Q: What chemical problem does this site pose? The target is a YpoC-like domain-containing protein from Evansella cellulosilytica.

A: Its surface mixes aromatic rings with arginines and histidines, so a binder has to cover greasy patches while accommodating charged and hydrogen-bonding groups close by. All the structures and binding outcomes here come from computation, not measurement.

Q: The target sequence is: MLVNKKLWKVPEAFVLSPFYGKGAEITISNDVDFVQGDLFHYDIRLALNCANNTEQPWDNLQTLILKVKNLWLNEGLPTLTQCFHERNRNKARPYMLYYLSLYIQTMIWLQERPVYTLNAIQEQLNHLPYAPMNIRERISFILNSPDHYHSFITLKQLFEESHKKWTIYLMKKN

The starting design, a helical minibinder, is: NEKIRSNVGMVMPYLMRIMSKEDYDSDDIEEIIMSAEDLLDLLKDVDDEESKRLKRAVRALLKKYESQ

Computed backbone of the complex, before any changes:
């Protein structure tokens, strides 16, 4: 009964607290959508040479930003709102990490490339043409305390501001 | 240190804005409580006199609203 999923060492390029500690492992699956799986699953799968010819996030950038907006508005935002209403930081934390990782992925994927590394991620994000104001400090704040209420407020603002900037960026690209 | 001051600076203006409202609804009270808890966590290892005064004020605020 050996199955298709395997445990792999997370590459050093993706070791960043609070996402992955040194020596962390990830389950790689070949049959999940590019937004599914463990944190940064799509990008880590590519780095490990486990990728196949399935749909890339940047095959259609308009579809990508709508998919991410819908995941956030229909699932992430209501779930996290309820977690903090219940004052349940432990329940909120994995959702905060997932949606932060998805936010970072989307910001980078709009440049039509995977996340190659989380090293200096605040600087990488800050140099993007659609970066919101103060993104370096705002990302650092969330990374420091992902289960705090104000980290949720910051992430909510980042999604709201960034979706507008992504839309404008794609309009100008045409 | 500078990172702690920066993180407090992300929260303090938000809390002050809510508290300056003339009328609070129950959502405002929840936001006050959660922001105050965030501040206490951010300051837990800071012991200068200004931080001690702030912690005392924030604890008093929590005591006022948590008895609801």
């Amino acid at each position: 009964m050996l199955v298709n999923k395997k445990l792999w060492k997370v590459p050093e390029a993706f070791v960043l607290s609070p996402f992955y500690g040194k020596g962390a492992e990830i389950t790689i699956s070949n049959d999940v959508d590019f937004v599914q799986g463990d944190l940064f699953h799509y990008d880590i799968r590519l780095a490990l040479n486990c990728a196949n010819n399935t749909e890339q996030p940047w095959d259609n950038l308009q579809t990508l930003i709508l998919k991410v907006k819908n995941l956030w508005l229909n699932e992430g935002l209501p779930t996290l709102t309820q977690c903090f209403h219940e004052r349940n930081r432990n329940k909120a934390r994995p959702y905060m990490l997932y949606y932060l990782s998805l936010y970072i992925q989307t910001m980078i994927w709009l440049q039509e490339r995977p996340v190659y590394t989380l090293n200096a991620i605040q600087e990488q994000l800050n140099h993007l043409p659609y970066a919101p104001m103060n993104i370096r400090e705002r990302i650092s704040f969330i990374l420091n305390s992902p289960d705090h209420y104000h980290s949720f407020i910051t992430l909510k603002q980042l999604f709201e501001e960034s979706h507008k900037k992504w839309t404008i960026y794609l309009m100008k690209k045409n | 240190n500078e990172k702690i001051r920066s993180n407090v600076g992300m929260v303090m203006p938000y809390l002050m804005r809510i508290m300056s409202k003339e009328d609070y609804d129950s959502d405002d009270i929840e936001e006050i409580i959660m922001s105050a808890e965030d501040l206490l966590d951010l300051l837990k290892d800071v012991d200068d006199e200004e931080s001690k005064r702030l912690k005392r004020a924030v604890r008093a605020l929590l005591k006022k609203y948590e008895s609801q």

How do I tell their residues apart?

A: The binder has 68 residues, and every residue we name from 84 upward is the target's. Each trial makes one replacement in the current lead, initially the starting design.

Q: In helix 2, D38 forms a salt bridge with R89, rests against H148 and Y149, and hydrogen-bonds to the backbone of Y149 and H150. Should I worry that D38R might wreck binding?

A: Yes, predicted binding is far worse, and the binder has no reliable placement. Arginine probably cannot take over the backbone hydrogen bonds, and it brings bulk and positive charge near R89. D38 stays.

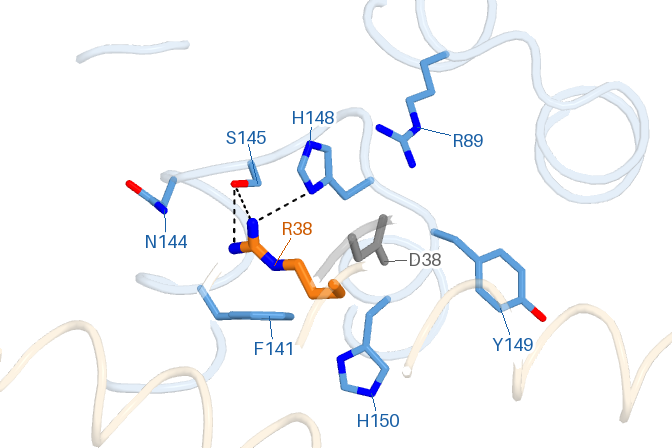
D38R near target R89, H148, Y149 and H150, with the old side chain gray, the new one orange and target residues blue. Each close-up shows one of several predicted models, with close polar atoms joined by dashes; the text follows the consensus of the predictions, so the two can differ.

Q: E30, in helix 2, hydrogen-bonds to H85. Is E30D enhancing, neutral or detrimental?

A: Neutral in the prediction, so E30 stays. The shorter aspartate only grazes H85, and D38 loses its salt bridge with R89. Neither interaction seems essential.

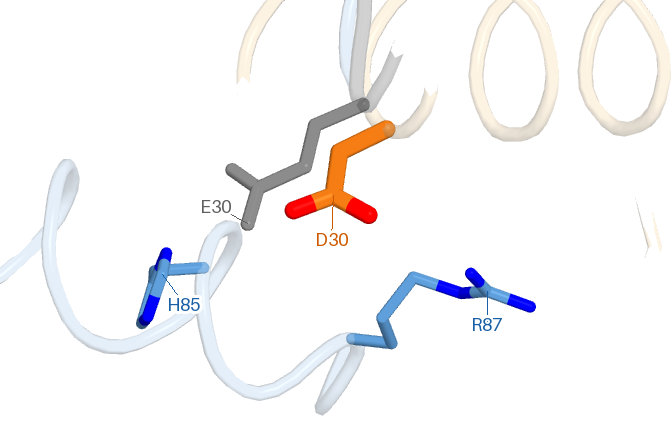
E30D beside target H85 and R87.

Q: M34, in helix 2, lies against F84, R87 and Y149. Would you expect M34L to loosen the hold?

A: No, the modelled hold is far tighter, and M34L enters the current lead. Leucine keeps F84 and Y149 and leaves R87. Elsewhere, E30 settles against H85, I33 against R87 and D38 against H150, while the D38 salt bridge with R89 goes. A compact, less flexible hydrocarbon probably fits the two rings better.

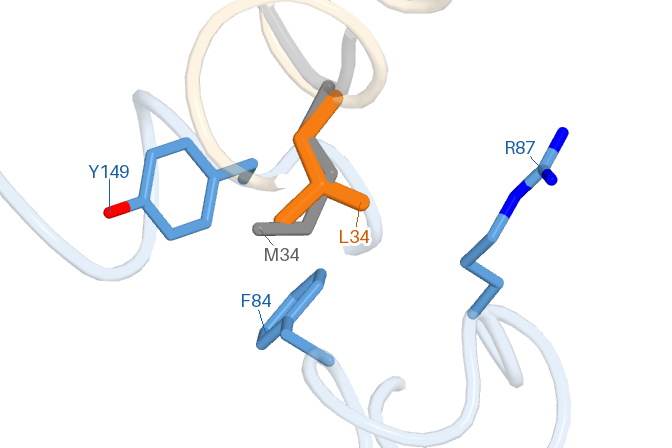
M34L with target F84, R87 and Y149.

Q: With L34 now against F84 and Y149, is L34H cause for concern?

A: Yes, binding is predicted to worsen, so leucine remains. Histidine touches both rings and R87, and even hydrogen-bonds to the F84 backbone. That bond may not repay the cost of putting a polar ring in a greasy spot.

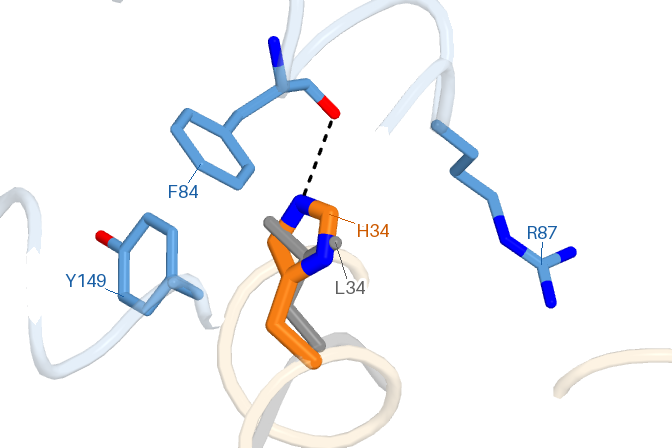
L34H with target F84, R87 and Y149.

Q: K3, in helix 1, just brushes N144. How would you classify K3G?

A: As neutral for computed affinity, and K3 is kept. Glycine also brushes N144. N7 gains a hydrogen bond to the F141 backbone, but D41 nears the like-charged D147, and E30 and D38 lose some packing. The lysine probably contributes little.

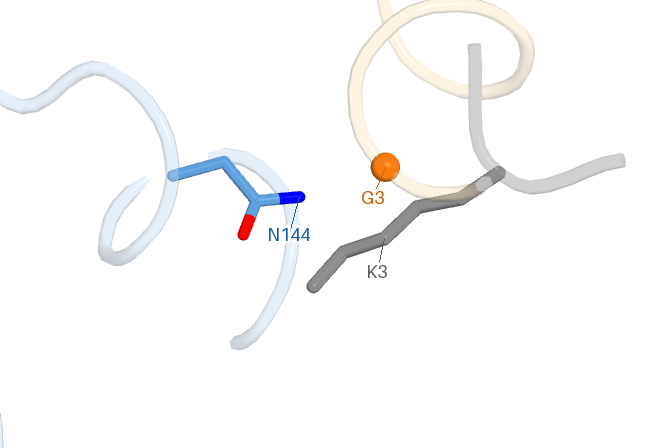
K3G near target N144.

Q: D38 now touches H148, Y149 and H150 and retains its backbone hydrogen bonds. Does D38S loosen the grip?

A: Yes, the predicted grip is far weaker, so aspartate stays. Serine hardly reaches those residues, V11 leaves F141, and E31 leaves Y149. New contacts from E30 and L34 to R87 do not compensate. Since both a large and a small substitute fare badly, aspartate's reach and backbone bonding look central.

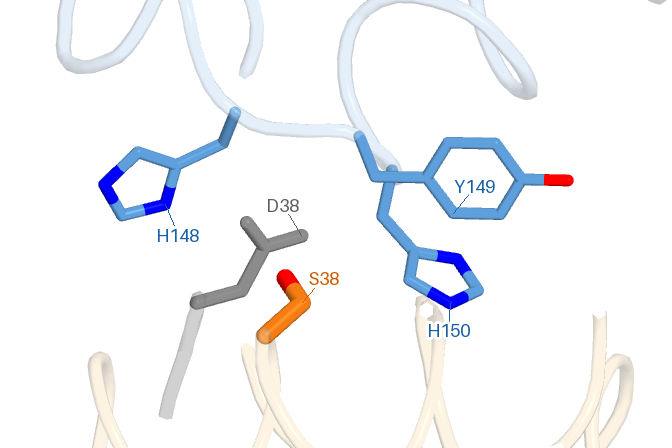
D38S facing target H148, Y149 and H150.

Q: N7, in helix 1, rests on F141. Might N7M damage binding?

A: No, it should enhance it, according to the prediction, and N7M joins the current lead. Methionine touches both F141 and N144. A long, nonpolar chain plausibly covers the ring better than an amide, enough to outweigh lost contacts from I33 to R87 and from S35 and D38 to H150.

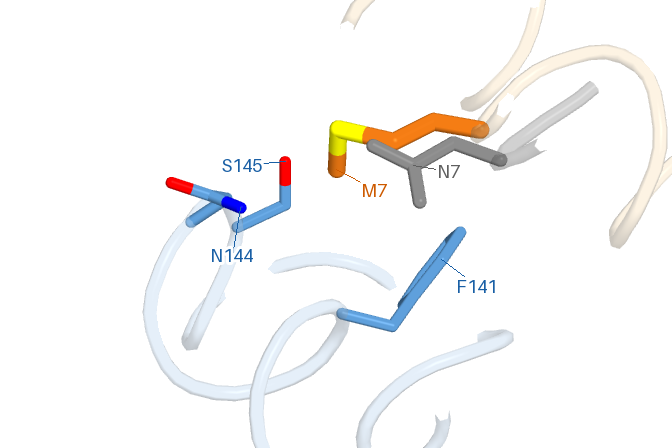
N7M with target F141, N144 and S145.

Q: D41, in helix 2, touches R89 and H148, with a salt bridge to the first and a hydrogen bond to the second. Does D41E help, hurt or do neither?

A: Neither, as modelled, and D41 remains. Glutamate only rests against H148. Losing both polar interactions costs little, perhaps because water competes for them.

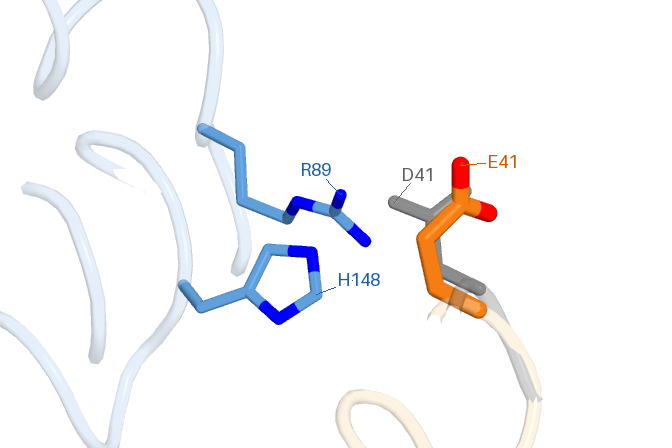
D41E beside target R89 and H148.

Q: S35, in helix 2, makes only glancing contact with Y149. Would S35L weaken the hold?

A: No, it is predicted to tighten it, and the current lead takes on S35L. Leucine lies against Y149 and H150, while the binder's Y14 gives up H150. The larger hydrophobic side chain likely fills space that serine leaves open.

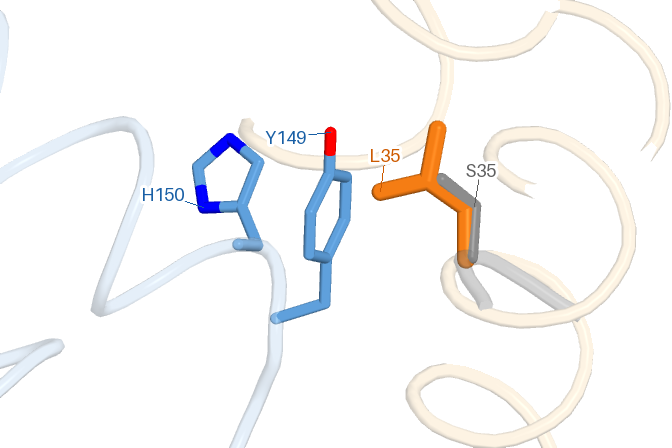
S35L against target Y149 and H150.

Q: E37, in helix 2, forms a salt bridge with R87. Should E37F worry me?

A: Yes, computed binding is much worse, so E37 stays. The binder shifts, placing the phenylalanine against N134, E137, R138 and F141, while K3 leaves N144 and E30 leaves H85. The lost charge pair may matter, or the ring may favor another patch; this trial cannot separate the two.

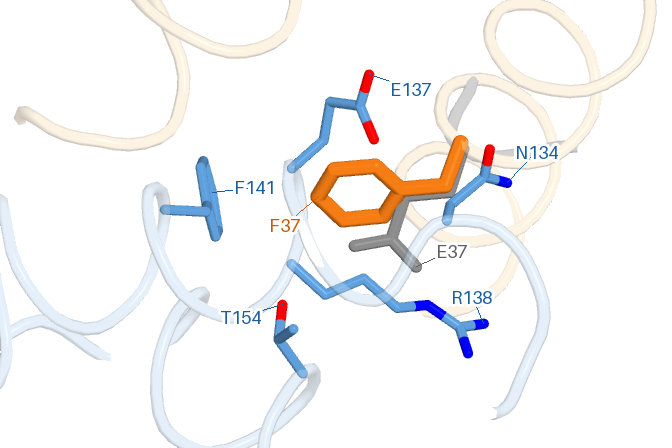
E37F, with the old binder laid onto the new pose, near target N134, E137, R138 and F141.

Q: Back to L34, against F84 and Y149. Is L34Q enhancing, neutral or detrimental?

A: Detrimental to predicted affinity, and it is dropped. Glutamine touches R87 and Y149 but loses F84. Its amide is probably a poor partner for that nonpolar ring.

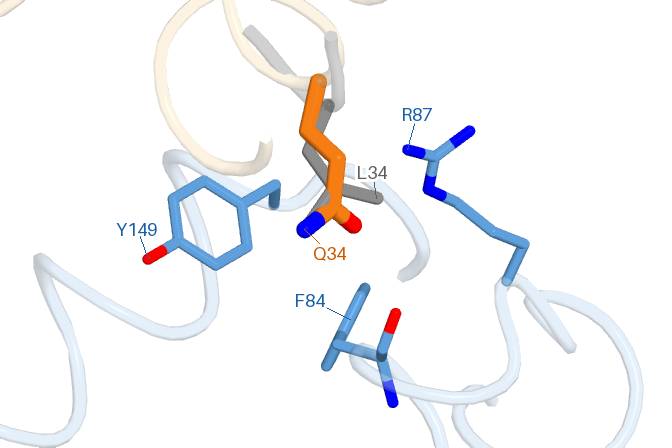
L34Q with target F84, R87 and Y149.

Q: And would L34I, at the same spot against F84 and Y149, loosen the hold?

A: Yes, the modelled hold loosens, so L34 remains. Isoleucine also trades F84 for R87, while E30 loses H85 and E66, in helix 3, loses its salt bridge with R87. Leucine and isoleucine are isomers, so shape apparently matters here as well as greasiness.

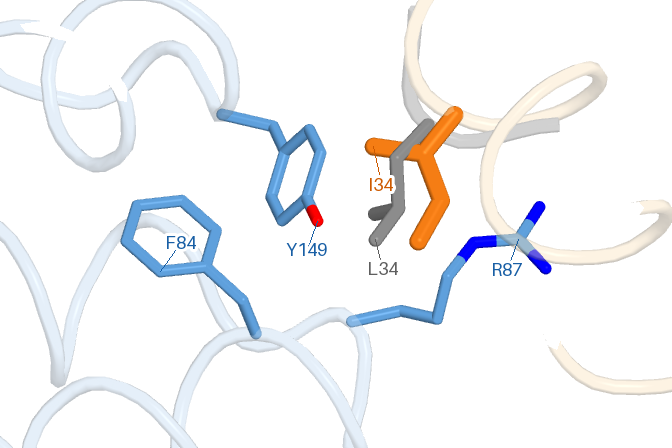
L34I with target F84, R87 and Y149.

Q: L35 covers Y149 and H150. Is L35V a risk to binding?

A: No, it seems to leave predicted binding alone, and L35 is kept. Valine touches only Y149, but Y14 returns to H150, which may make up the difference.

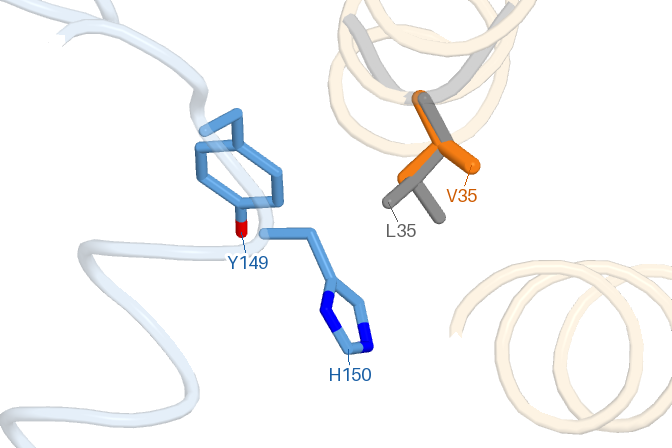
L35V near target Y149 and H150.

Q: E30 rests against H85 and hydrogen-bonds to it. How does E30P classify?

A: Neutral by computation, so E30 remains. Proline has no lasting target contact, while the L34 backbone and the E37 side chain gain interactions with R89. Proline can disrupt helices, but may be tolerated this early in helix 2. Again, H85 looks dispensable.

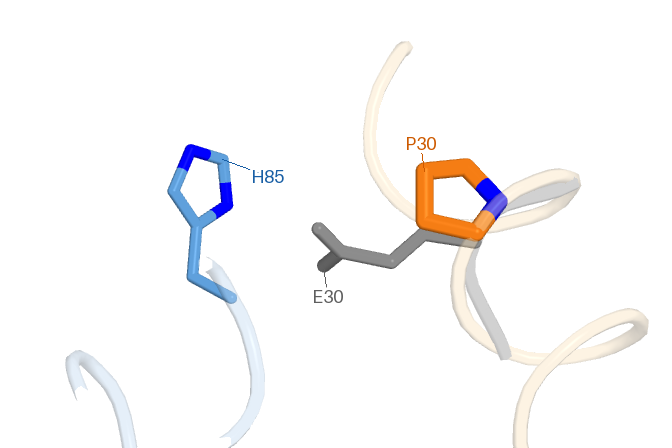
E30P near target H85.

Q: M7 spans F141 and N144. Do you expect M7I to slacken the grip?

A: Yes, the predicted grip is far looser, and methionine stays. Isoleucine keeps only F141, and the binder's M10 loses E137 and R138, although D38 regains H150. Branching next to the backbone may disturb how helix 1 sits, where an unbranched chain can adapt.

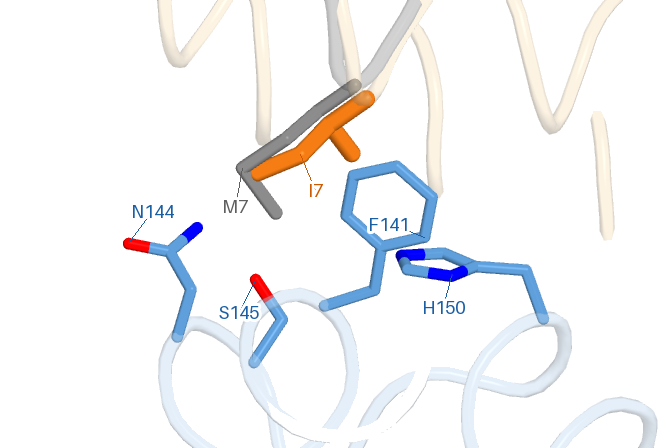
M7I with target F141, N144, S145 and H150.

Q: D47, in a loop, has no stable contact with the target. Could D47N do harm?

A: No, binding is expected to stay about the same, and D47 is retained. Asparagine makes no stable contact either, so this charge probably matters little to the interface.

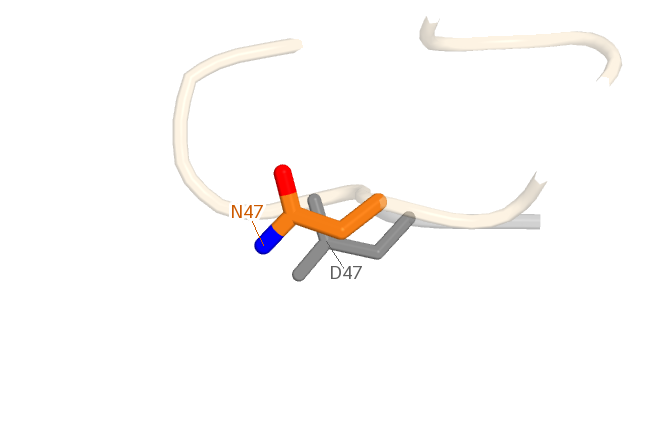
D47N, with no target residue close enough to be drawn.

Q: Returning to L35, against Y149 and H150, is L35I enhancing, neutral or detrimental?

A: The prediction is neutral, so leucine stays. Isoleucine touches both rings, and Y14 regains H150. Unlike position 34, this spot seems to accept several hydrophobic shapes.

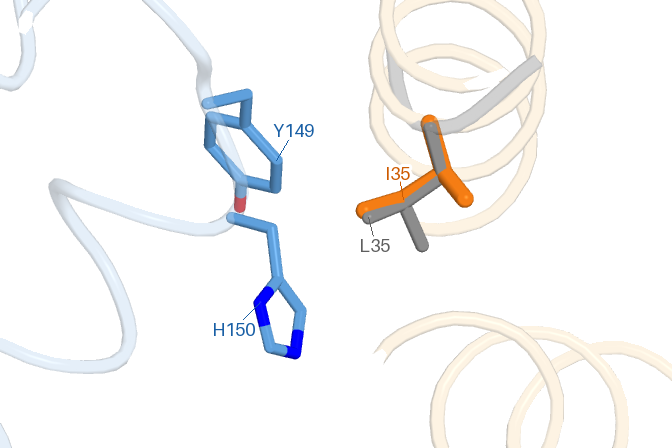
L35I against target Y149 and H150.

Q: E31, in helix 2, lies against Y149 and hydrogen-bonds to it. Would E31Q loosen the hold?

A: No, the computed hold is about unchanged, and E31 remains. Glutamine preserves both interactions, though K3 slips off N144. An amide can hydrogen-bond too, so the charge appears unnecessary.

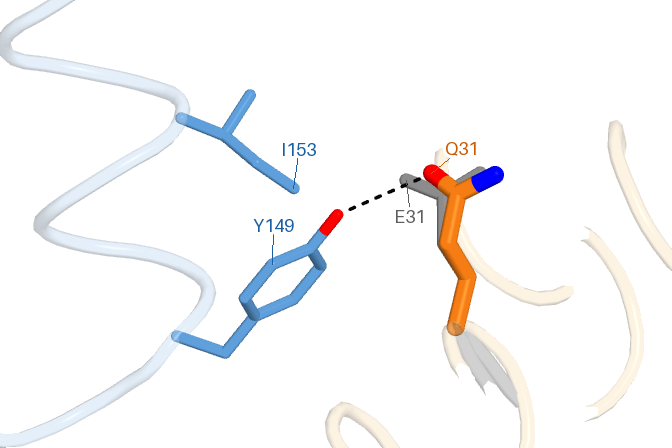
E31Q near target Y149 and I153.

Q: Which design comes out best?

A: The one carrying M34L, N7M and S35L. It is predicted to bind far better than the starting design, with a confidently modelled interface. Its sequence is: NEKIRSMVGMVMPYLMRIMSKEDYDSDDIEEIILLAEDLLDLLKDVDDEESKRLKRAVRALLKKYESQ

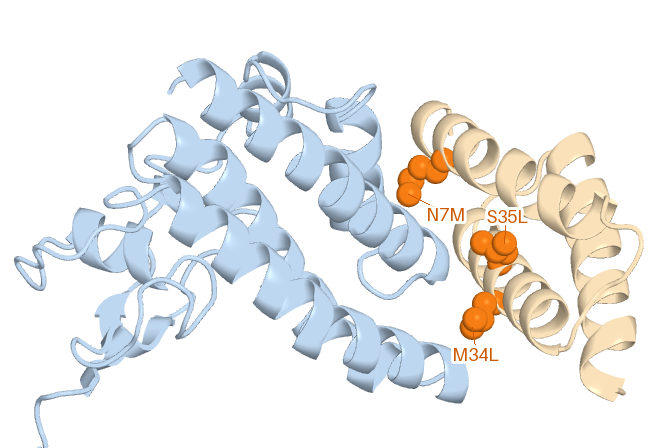
The whole final complex, with the target pale blue, the binder pale orange and the side chains changed by N7M, M34L and S35L as orange spheres.

Q: So what does this target want from a binder?

A: The predictions favor hydrophobic cover for its aromatic rings, around a precisely placed aspartate. D38 bonds to the backbone of Y149 and H150. Position 34 prefers leucine against F84 and Y149, position 35 takes leucine, isoleucine or valine against Y149, and position 7 prefers methionine across F141 and N144. E37, paired with R87, is best retained. M10, V11, Y14, L42 and E66 also contact the target, but no trial tests them.

Positions 3, 30, 31, 41 and 47 tolerate the replacements tried. The predictions argue against arginine or serine at 38, phenylalanine at 37, isoleucine at 7, and histidine, glutamine or isoleucine at 34.